# Redesigning a nanobody against a bacterial STAS domain-containing protein

Target sequence: MSHIERKDGVVTMKPGVDIVASQCVGLKKEFLEIINSGEKKISIDLSETEMIDSSGIGLLISIRNSLANNGGGEIELIHLSDDLRQLFKVMRLDNHFTIR

Starting nanobody (numbered sequentially, not by an antibody scheme): QVQLQESGGGLVQAGGSLRLSCAASGNLFGVILMGWYRQAPGKERELVAGILDSGYTLYADSVKGRFTISRDNAKNTVYLQMNSLKPEDTAVYYCAVLQRGVLRPGSVTVYWGQGTQVTVSS

The two are predicted to dock like this:
Amino acid sequence: MSHIERKDGVVTMKPGVDIVASQCVGLKKEFLEIINSGEKKISIDLSETEMIDSSGIGLLISIRNSLANNGGGEIELIHLSDDLRQLFKVMRLDNHFTIR
Amino acid sequence: QVQLQESGGGLVQAGGSLRLSCAASGNLFGVILMGWYRQAPGKERELVAGILDSGYTLYADSVKGRFTISRDNAKNTVYLQMNSLKPEDTAVYYCAVLQRGVLRPGSVTVYWGQGTQVTVSS
Repeated sequence: MSHIERKDGVVTMKPGVDIVASQCVGLKKEFLEIINSGEKKISIDLSETEMIDSSGIGLLISIRNSLANNGGGEIELIHLSDDLRQLFKVMRLDNHFTIR
Repeated sequence: QVQLQESGGGLVQAGGSLRLSCAASGNLFGVILMGWYRQAPGKERELVAGILDSGYTLYADSVKGRFTISRDNAKNTVYLQMNSLKPEDTAVYYCAVLQRGVLRPGSVTVYWGQGTQVTVSS
């Protein structure tokens, strides 16, 4: 179940599911609504996300680009599992996202 | 197990071109990325270019517009076309394959090639 929290000018969105092909259309819609509402700082809480497939990686990059095009900052990723931290490190996606 | 066969490195003058190839064999189920990393002396290994199983491509900013990754799915082979080479492109280039885990699909295993030297003389 997705969850959105707004605090101190940051929108934290928790997908609550794996970021895989079957989820990408819905997740894209949610993120674009956040961006189009004018939010400039997005944090993605991955605490209930065990897997991100190639479609999910493409989605995250697309969302980052959309936020940047709307004058926003970098996307923050939080609560990554060790598996996801390894994936992002190997792919050097830590150069494109702020990973905490 | 995944095995990688790299080829195509060498010495080239600045402004020249090289094409790297990497053929993957073995158990390729769950491969999510094939691509190249490079490591210059005294520096950390960095991603140069990768192609996801979806066809999506990633490039380091320093090579965008000069390098092109492509894939021949029938041969399980990826190619890196390197144009307009600069002395700062000098490095050992490693083919890599990222494969998702069977028991824990969120996990990944990285397979590395032996590396091929690319030297760009000024």

All structures here are computer models, and the effects on binding are estimates that have not been tested experimentally.

## P105V

Pro105, in the binder's CDR3 loop, only grazed the target's Met51. With valine in its place, the predicted grip on the target was looser than before.

Val105 did pack against Met51, and the binder's Ile32 and Leu58 gained contacts too, but the hydrogen bond from its Asp53 to the target's Ser54 disappeared. Proline restricts the backbone, so it may have been holding the loop in a useful shape. The starting design remained the baseline.

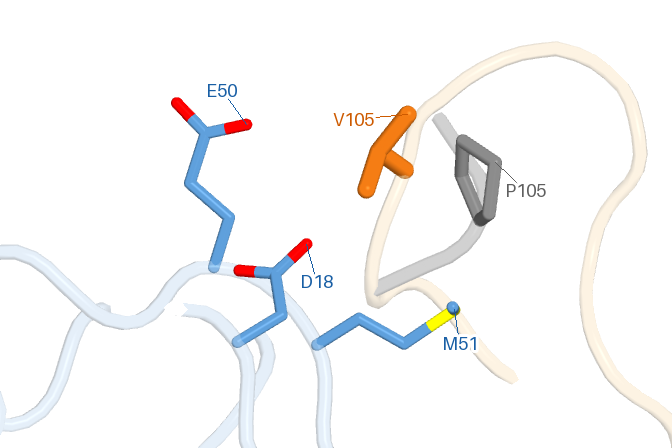
P105V near the target's Asp18, Glu50 and Met51, with the old side chain in gray, the new one in orange and target residues in blue. Each close-up shows one of several predicted models, with close polar atoms joined by dashes; the discussion ignores those that don't recur across predictions.

## S107G

Ser107, also in CDR3, made slight contact with the target's Asp83. In the model, S107G appeared to leave the binder worse at binding.

Gly107 brushed Asp83 much as serine had, so the contacts offered no explanation. Glycine may have made the loop more flexible and costlier to order on binding. Serine stayed.

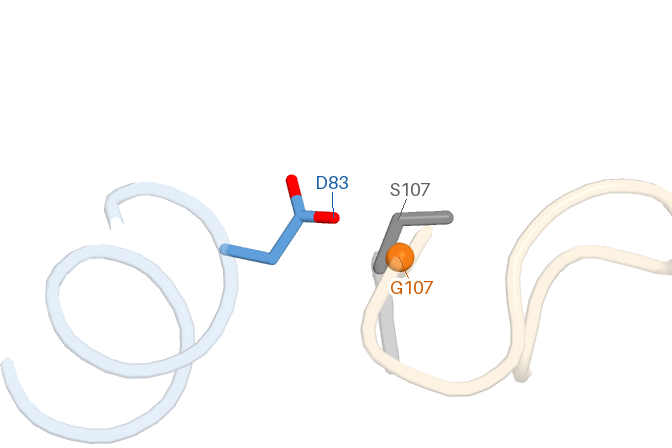
S107G beside the target's Asp83.

## V108D

The binder's Val108, in CDR3, rested against the target's Leu87. Replacing it with aspartate was expected to weaken binding.

Asp108 hardly reached Leu87. New contacts formed around CDR2, but the binder lost Arg104's salt bridge to the target's Asp83, along with packing on the target's Val90 and Arg92. A negative charge was probably a poor match for a greasy leucine with an acidic residue nearby. The change was dropped.

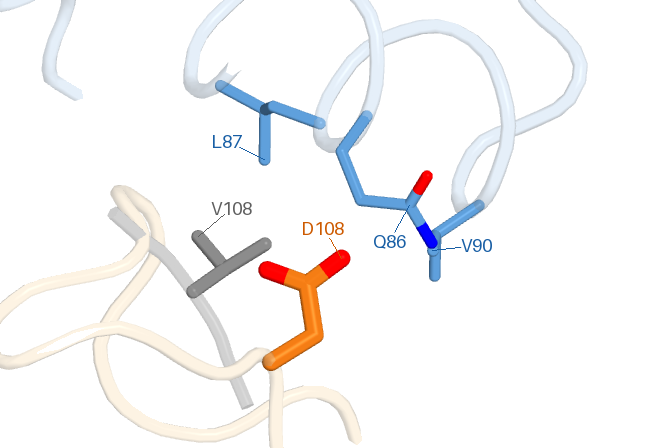
V108D with the target's Gln86, Leu87 and Val90.

## L52I

In CDR2, the binder's Leu52 packed against the target's Ser54 and Ile57. The L52I variant's modeled grip was about as tight as the baseline's.

Isoleucine kept those contacts and added the target's Met91, while the binder's Arg45 and Asp53 lost their hydrogen bonds to the target. The gains and losses may have canceled, with either hydrophobic isomer fitting the space. Leucine was retained.

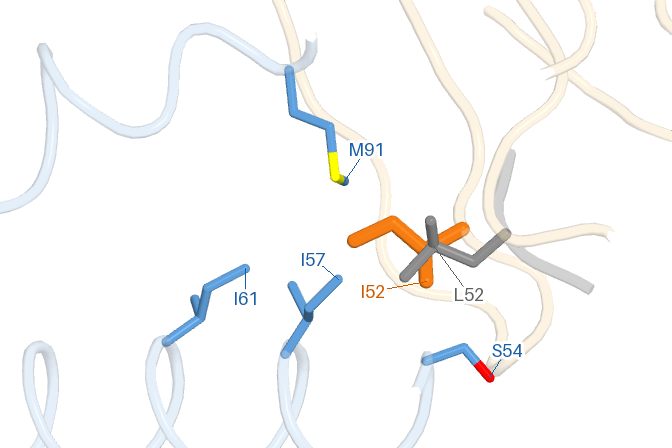
L52I among the target's Ser54, Ile57, Ile61 and Met91.

## I32F

Ile32, in the binder's CDR1, only just reached the target's Leu87. In the model, phenylalanine here appeared to make the nanobody a better binder.

The ring packed against the target's Asp53, Ser54, Leu87 and Met91. The binder's Arg100 also gained a hydrogen bond to the backbone of the target's Ile52, though its Leu98 lost contact with Met91. The larger, flat side chain likely filled space that isoleucine had left open. I32F became the new baseline.

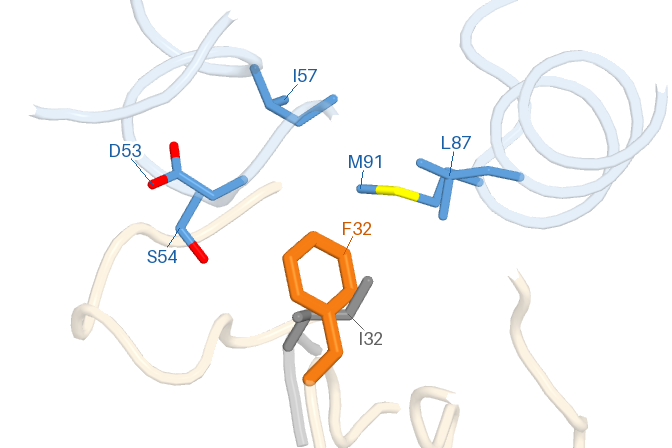
I32F with the target's Asp53, Ser54, Ile57, Leu87 and Met91.

## L58S

The binder's Leu58, in CDR2, lightly touched the target's Ile61 and Met91. L58S was expected to weaken binding substantially.

Serine made no lasting contact with the target. The binder's Phe32 also came away from Met91, and its Arg104 stopped packing against the target's Asp83. Despite its light touch, leucine may have sheltered the hydrophobic patch or supported neighboring side chains in a way that a small polar residue could not. Leu58 stayed.

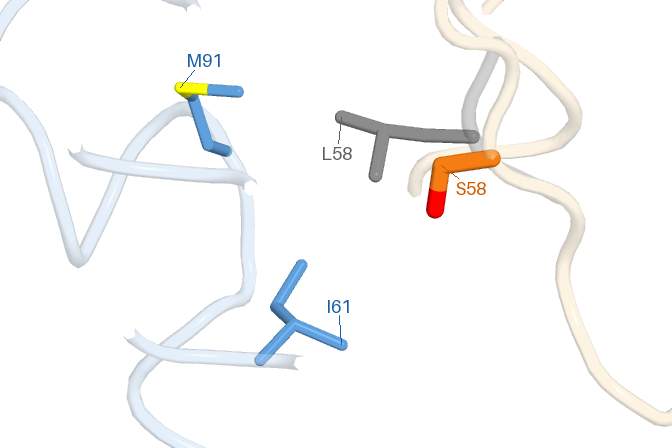
L58S near the target's Ile61 and Met91.

## L98F

Leu98, in the binder's CDR3, sat against the target's Val90. With phenylalanine there, the computed grip was essentially no tighter or looser.

Phe98 reached Met91 as well as Val90, and the binder's framework residue Tyr37 moved its hydrogen bond from the backbone of Val90 to that of Met91. Meanwhile, the binder's Phe32 lost the target's Asp53 and Ser54. The extra bulk seemed to redistribute contacts without a net gain, and the baseline was unchanged.

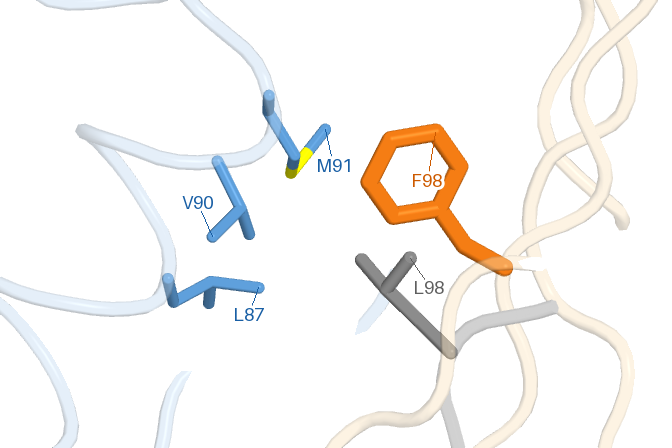
L98F with the target's Leu87, Val90 and Met91.

## L98G

The next design swapped the same leucine, with its contact on the target's Val90, for glycine. In the model, L98G appeared to leave the binder less able to hold the target.

Gly98 had no steady contact, and the binder's Phe32 and Arg104 lost some packing as well. Since leucine and phenylalanine performed alike, this position probably needed a substantial hydrophobic side chain, with some freedom in its shape. Leucine was kept.

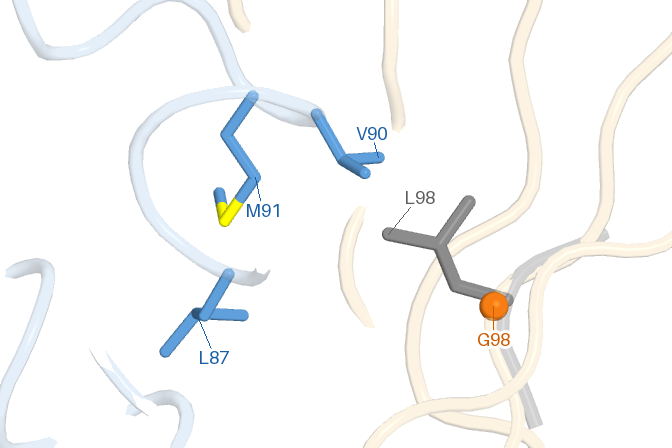
L98G with the target's Leu87, Val90 and Met91.

## Y56L

The binder's Tyr56, in CDR2, lay against Gly58 and Ile61 on a target helix. Y56L was expected to improve binding.

Leu56 made only glancing contact with the target's Ile57, Gly58 and Ile61, so added packing could not explain the gain. Perhaps a smaller, wholly nonpolar side chain sat more comfortably along the helix than tyrosine's ring. Y56L joined I32F in the baseline.

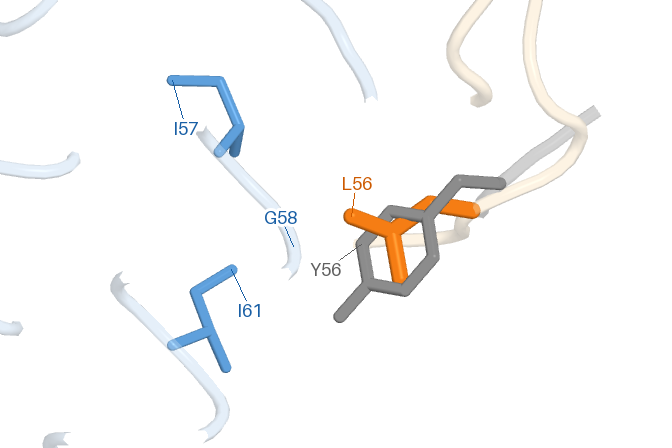
Y56L alongside the target's Ile57, Gly58 and Ile61.

## F32W

The binder's Phe32, which touched the target's Asp53, Ser54, Leu87 and Met91, was next replaced with tryptophan. The F32W variant's predicted grip was far looser.

Trp32 still packed against Ser54, Leu87 and Met91, and traded Asp53 for Ile57. That modest exchange did not account for so large a drop. The double ring may have been too bulky to sit without strain, even while touching much the same surface. The design was set aside.

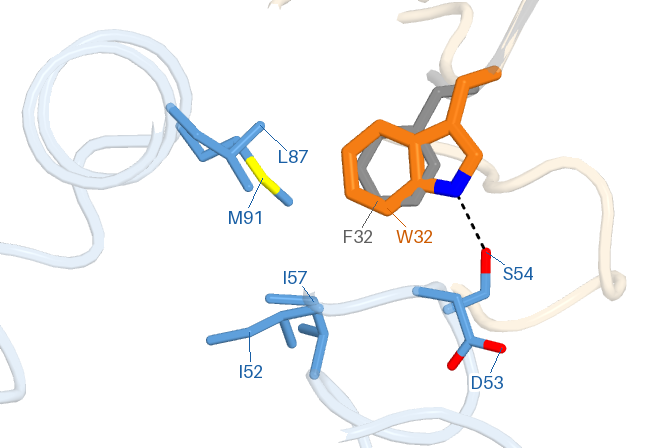
F32W among the target's Ile52, Asp53, Ser54, Ile57, Leu87 and Met91.

## D53S

The binder's Asp53, in CDR2, formed a hydrogen bond with the target's Ser54. In the model, serine here appeared to reduce binding.

The new serine also bonded to Ser54, so the partner was unchanged. A charged carboxylate often accepts a stronger hydrogen bond than a neutral hydroxyl, which might explain the difference. Aspartate remained in the baseline.

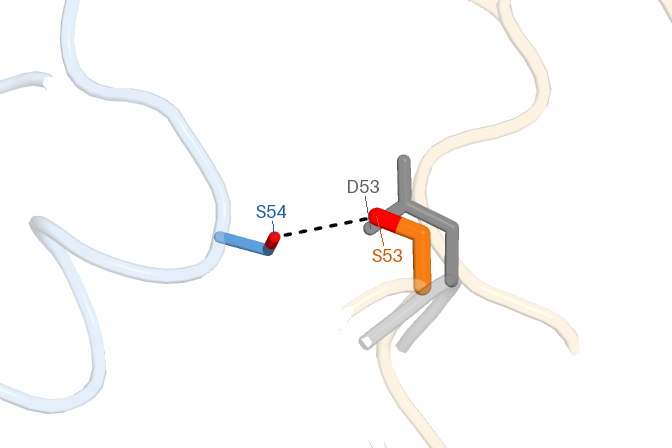
D53S next to the target's Ser54.

## L56T

Leu56 of the binder skimmed the target's Ile57, Gly58 and Ile61. Changing it to threonine was expected to weaken binding.

Thr56 made no consistent contact with the target. Taken with the tyrosine result, this suggested a preference for a medium-sized nonpolar residue: threonine was probably too short and polar, and tyrosine perhaps too large. Leu56 was carried on.

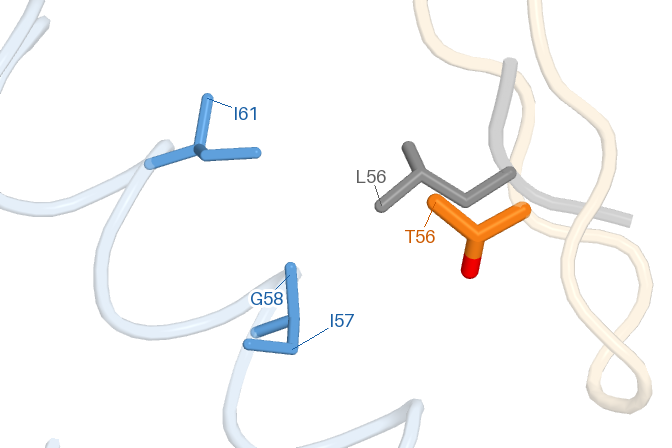
L56T alongside the target's Ile57, Gly58 and Ile61.

## R100W

In CDR3, the binder's Arg100 packed on the target's Met51 and hydrogen-bonded to the backbone of the target's Ile52. The R100W variant's predicted grip was about the same as the baseline's.

Tryptophan gave up that bond but packed against the target's Met51, Asp53 and Leu87, and the binder's Glu44 formed a salt bridge with the target's Arg92. However, the binder's Phe32 lost much of its packing. The two rings may have competed for the same surface, offsetting any gain. Arginine stayed.

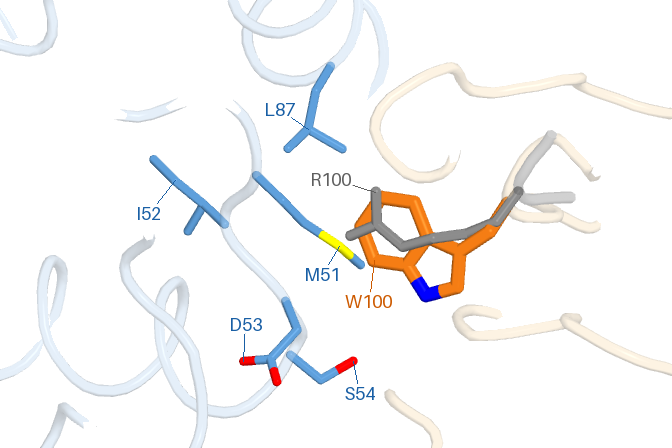
R100W with the target's Met51, Ile52, Asp53, Ser54 and Leu87.

## V108Y

This design returned to the binder's Val108, still resting on the target's Leu87, and substituted tyrosine. In the model, V108Y appeared to make the binder worse at engaging the target.

Tyr108 packed against the target's Gln86, Leu87 and Val90 and hydrogen-bonded to the Gln86 backbone. Yet the binder's Phe32 pulled away from the target's Asp53, Ser54 and Met91. The large ring may have won local contacts by shifting the rest of the interface. Compact, nonpolar valine, favored over both aspartate and tyrosine, was retained.

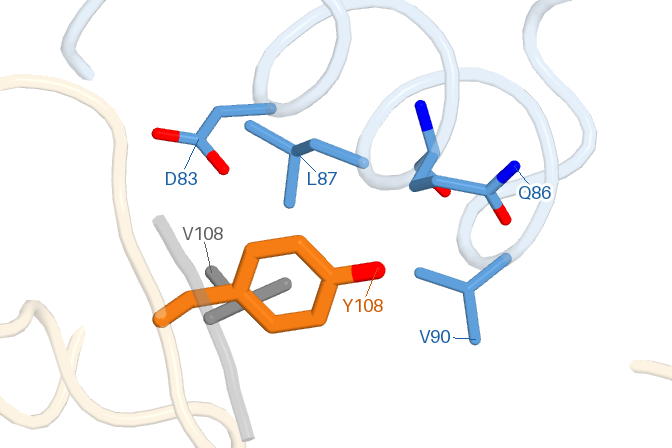
V108Y with the target's Asp83, Gln86, Leu87 and Val90.

## F32G

Here glycine replaced the binder's Phe32, whose ring spanned the target's Asp53, Ser54, Leu87 and Met91. F32G was expected to weaken binding sharply.

Gly32 held none of those contacts. The binder's Leu98 regained its packing on Met91, but that probably did little to fill the gap left by the ring. Phenylalanine stayed in place.

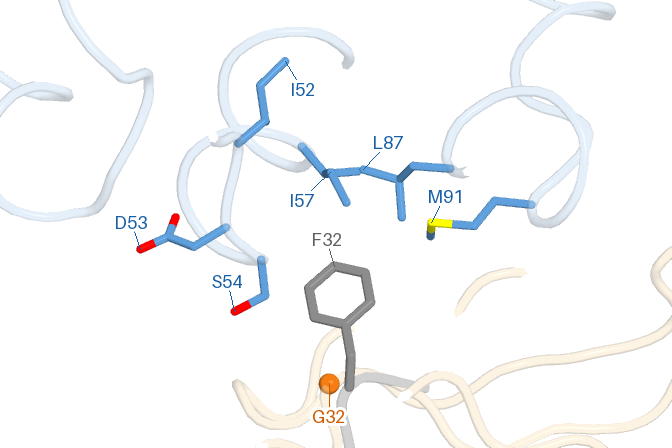
F32G among the target's Ile52, Asp53, Ser54, Ile57, Leu87 and Met91.

## L33Y

Leu33, in the binder's CDR1, packed against the target's Met91. The L33Y variant's modeled grip was tighter than before.

Tyr33 touched the same methionine, while the binder's Phe32 shifted from Met91 to the target's Ile57. The binder's Val108 and Val110 both gained contact with the target's Gln86. Aromatic rings often pair well with methionine's sulfur, and tyrosine may also have helped its neighbors settle. L33Y was added to the baseline.

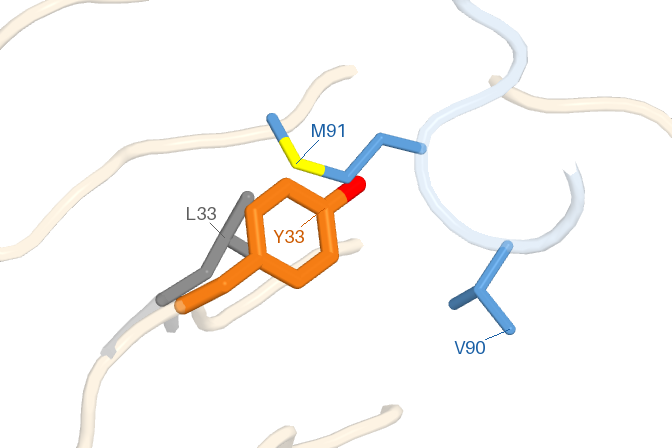
L33Y near the target's Val90 and Met91.

## F32Y

In the new baseline, the binder's Phe32 packed against the target's Asp53, Ser54, Ile57 and Leu87. In the model, changing it to tyrosine appeared to impair binding.

Tyr32 lost Ile57 while keeping the other contacts, and the binder's Val110 lost the target's Gln86. The added hydroxyl made no hydrogen bond to the target and may have been awkward to bury. Along with the isoleucine, tryptophan and glycine results, this pointed to a site selective for both size and polarity. Phe32 was kept.

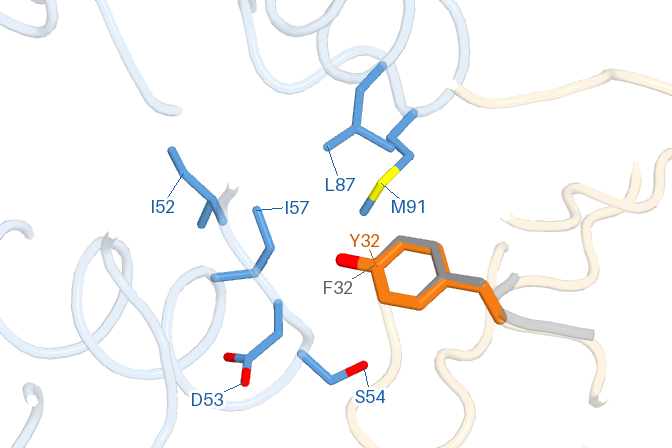
F32Y among the target's Ile52, Asp53, Ser54, Ile57, Leu87 and Met91.

## T109I

Thr109, in the binder's CDR3, had no persistent contact with the target. T109I was expected to leave binding much as it was.

Isoleucine did not engage the target either. Although both its neighbors sat in the interface, this side chain probably pointed away. The change was not adopted.

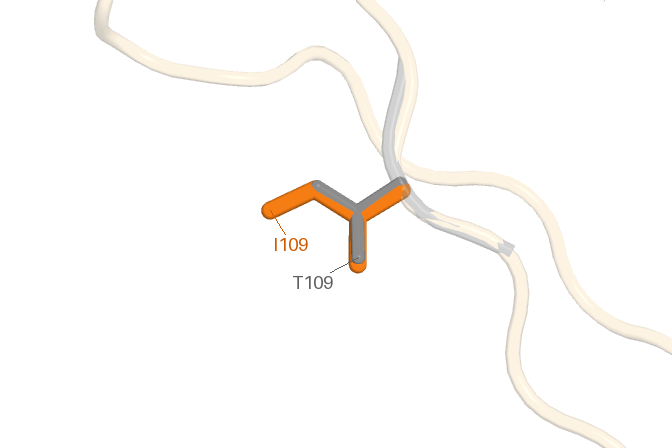
T109I, with no target residue close enough to be drawn.

## The resulting design

The best design combined I32F, L33Y and Y56L. It was predicted to bind far better than the starting nanobody, and its interface was modeled with confidence.

Final sequence: QVQLQESGGGLVQAGGSLRLSCAASGNLFGVFYMGWYRQAPGKERELVAGILDSGLTLYADSVKGRFTISRDNAKNTVYLQMNSLKPEDTAVYYCAVLQRGVLRPGSVTVYWGQGTQVTVSS

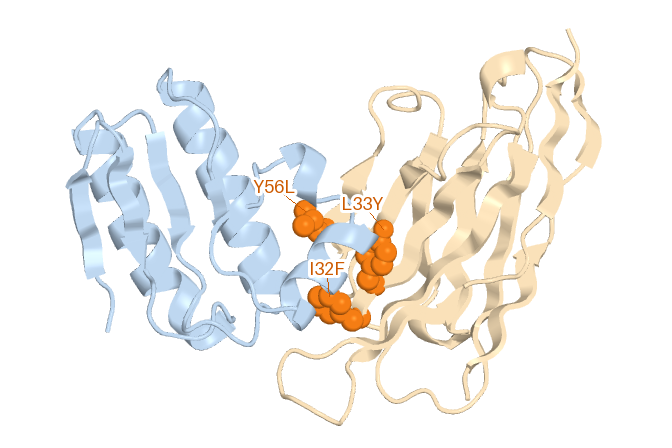
The whole final complex, with the target in pale blue, the binder in pale orange and the side chains that differ from the start as orange spheres.

## What this target wants from a binder

The predictions favored close-fitting hydrophobic cover over the target's helical residues Ile57, Leu87, Val90 and Met91. Binder position 32 was especially selective, preferring phenylalanine to every smaller, larger or more polar residue tried. Beside it, tyrosine at 33 was favored over leucine against Met91.

Elsewhere on the binder, the models accepted leucine or isoleucine at 52 and leucine or phenylalanine at 98, and preferred valine at 108. They also favored leucine at 56 and 58, and proline at 105 and serine at 107, even though all of these touched the target only lightly.

Polar contacts complemented that packing. The binder's Asp53, preferred to serine, bonded to the target's Ser54. Its Arg104 paired with the target's Asp83, and its Tyr37 and Arg100 bonded to the target's backbone. Arg100 could give way to tryptophan at little predicted cost, while Tyr37 and Arg104 were never varied.

The predictions argued against glycine at 32, 98 or 107, small polar residues at 56 or 58, and aspartate facing the target's Leu87. They also discouraged adding bulk just to gain contacts: larger rings at 98, 100 and 108 each touched more of the target, but each cost the binder's Phe32 some of its packing, and none improved predicted binding.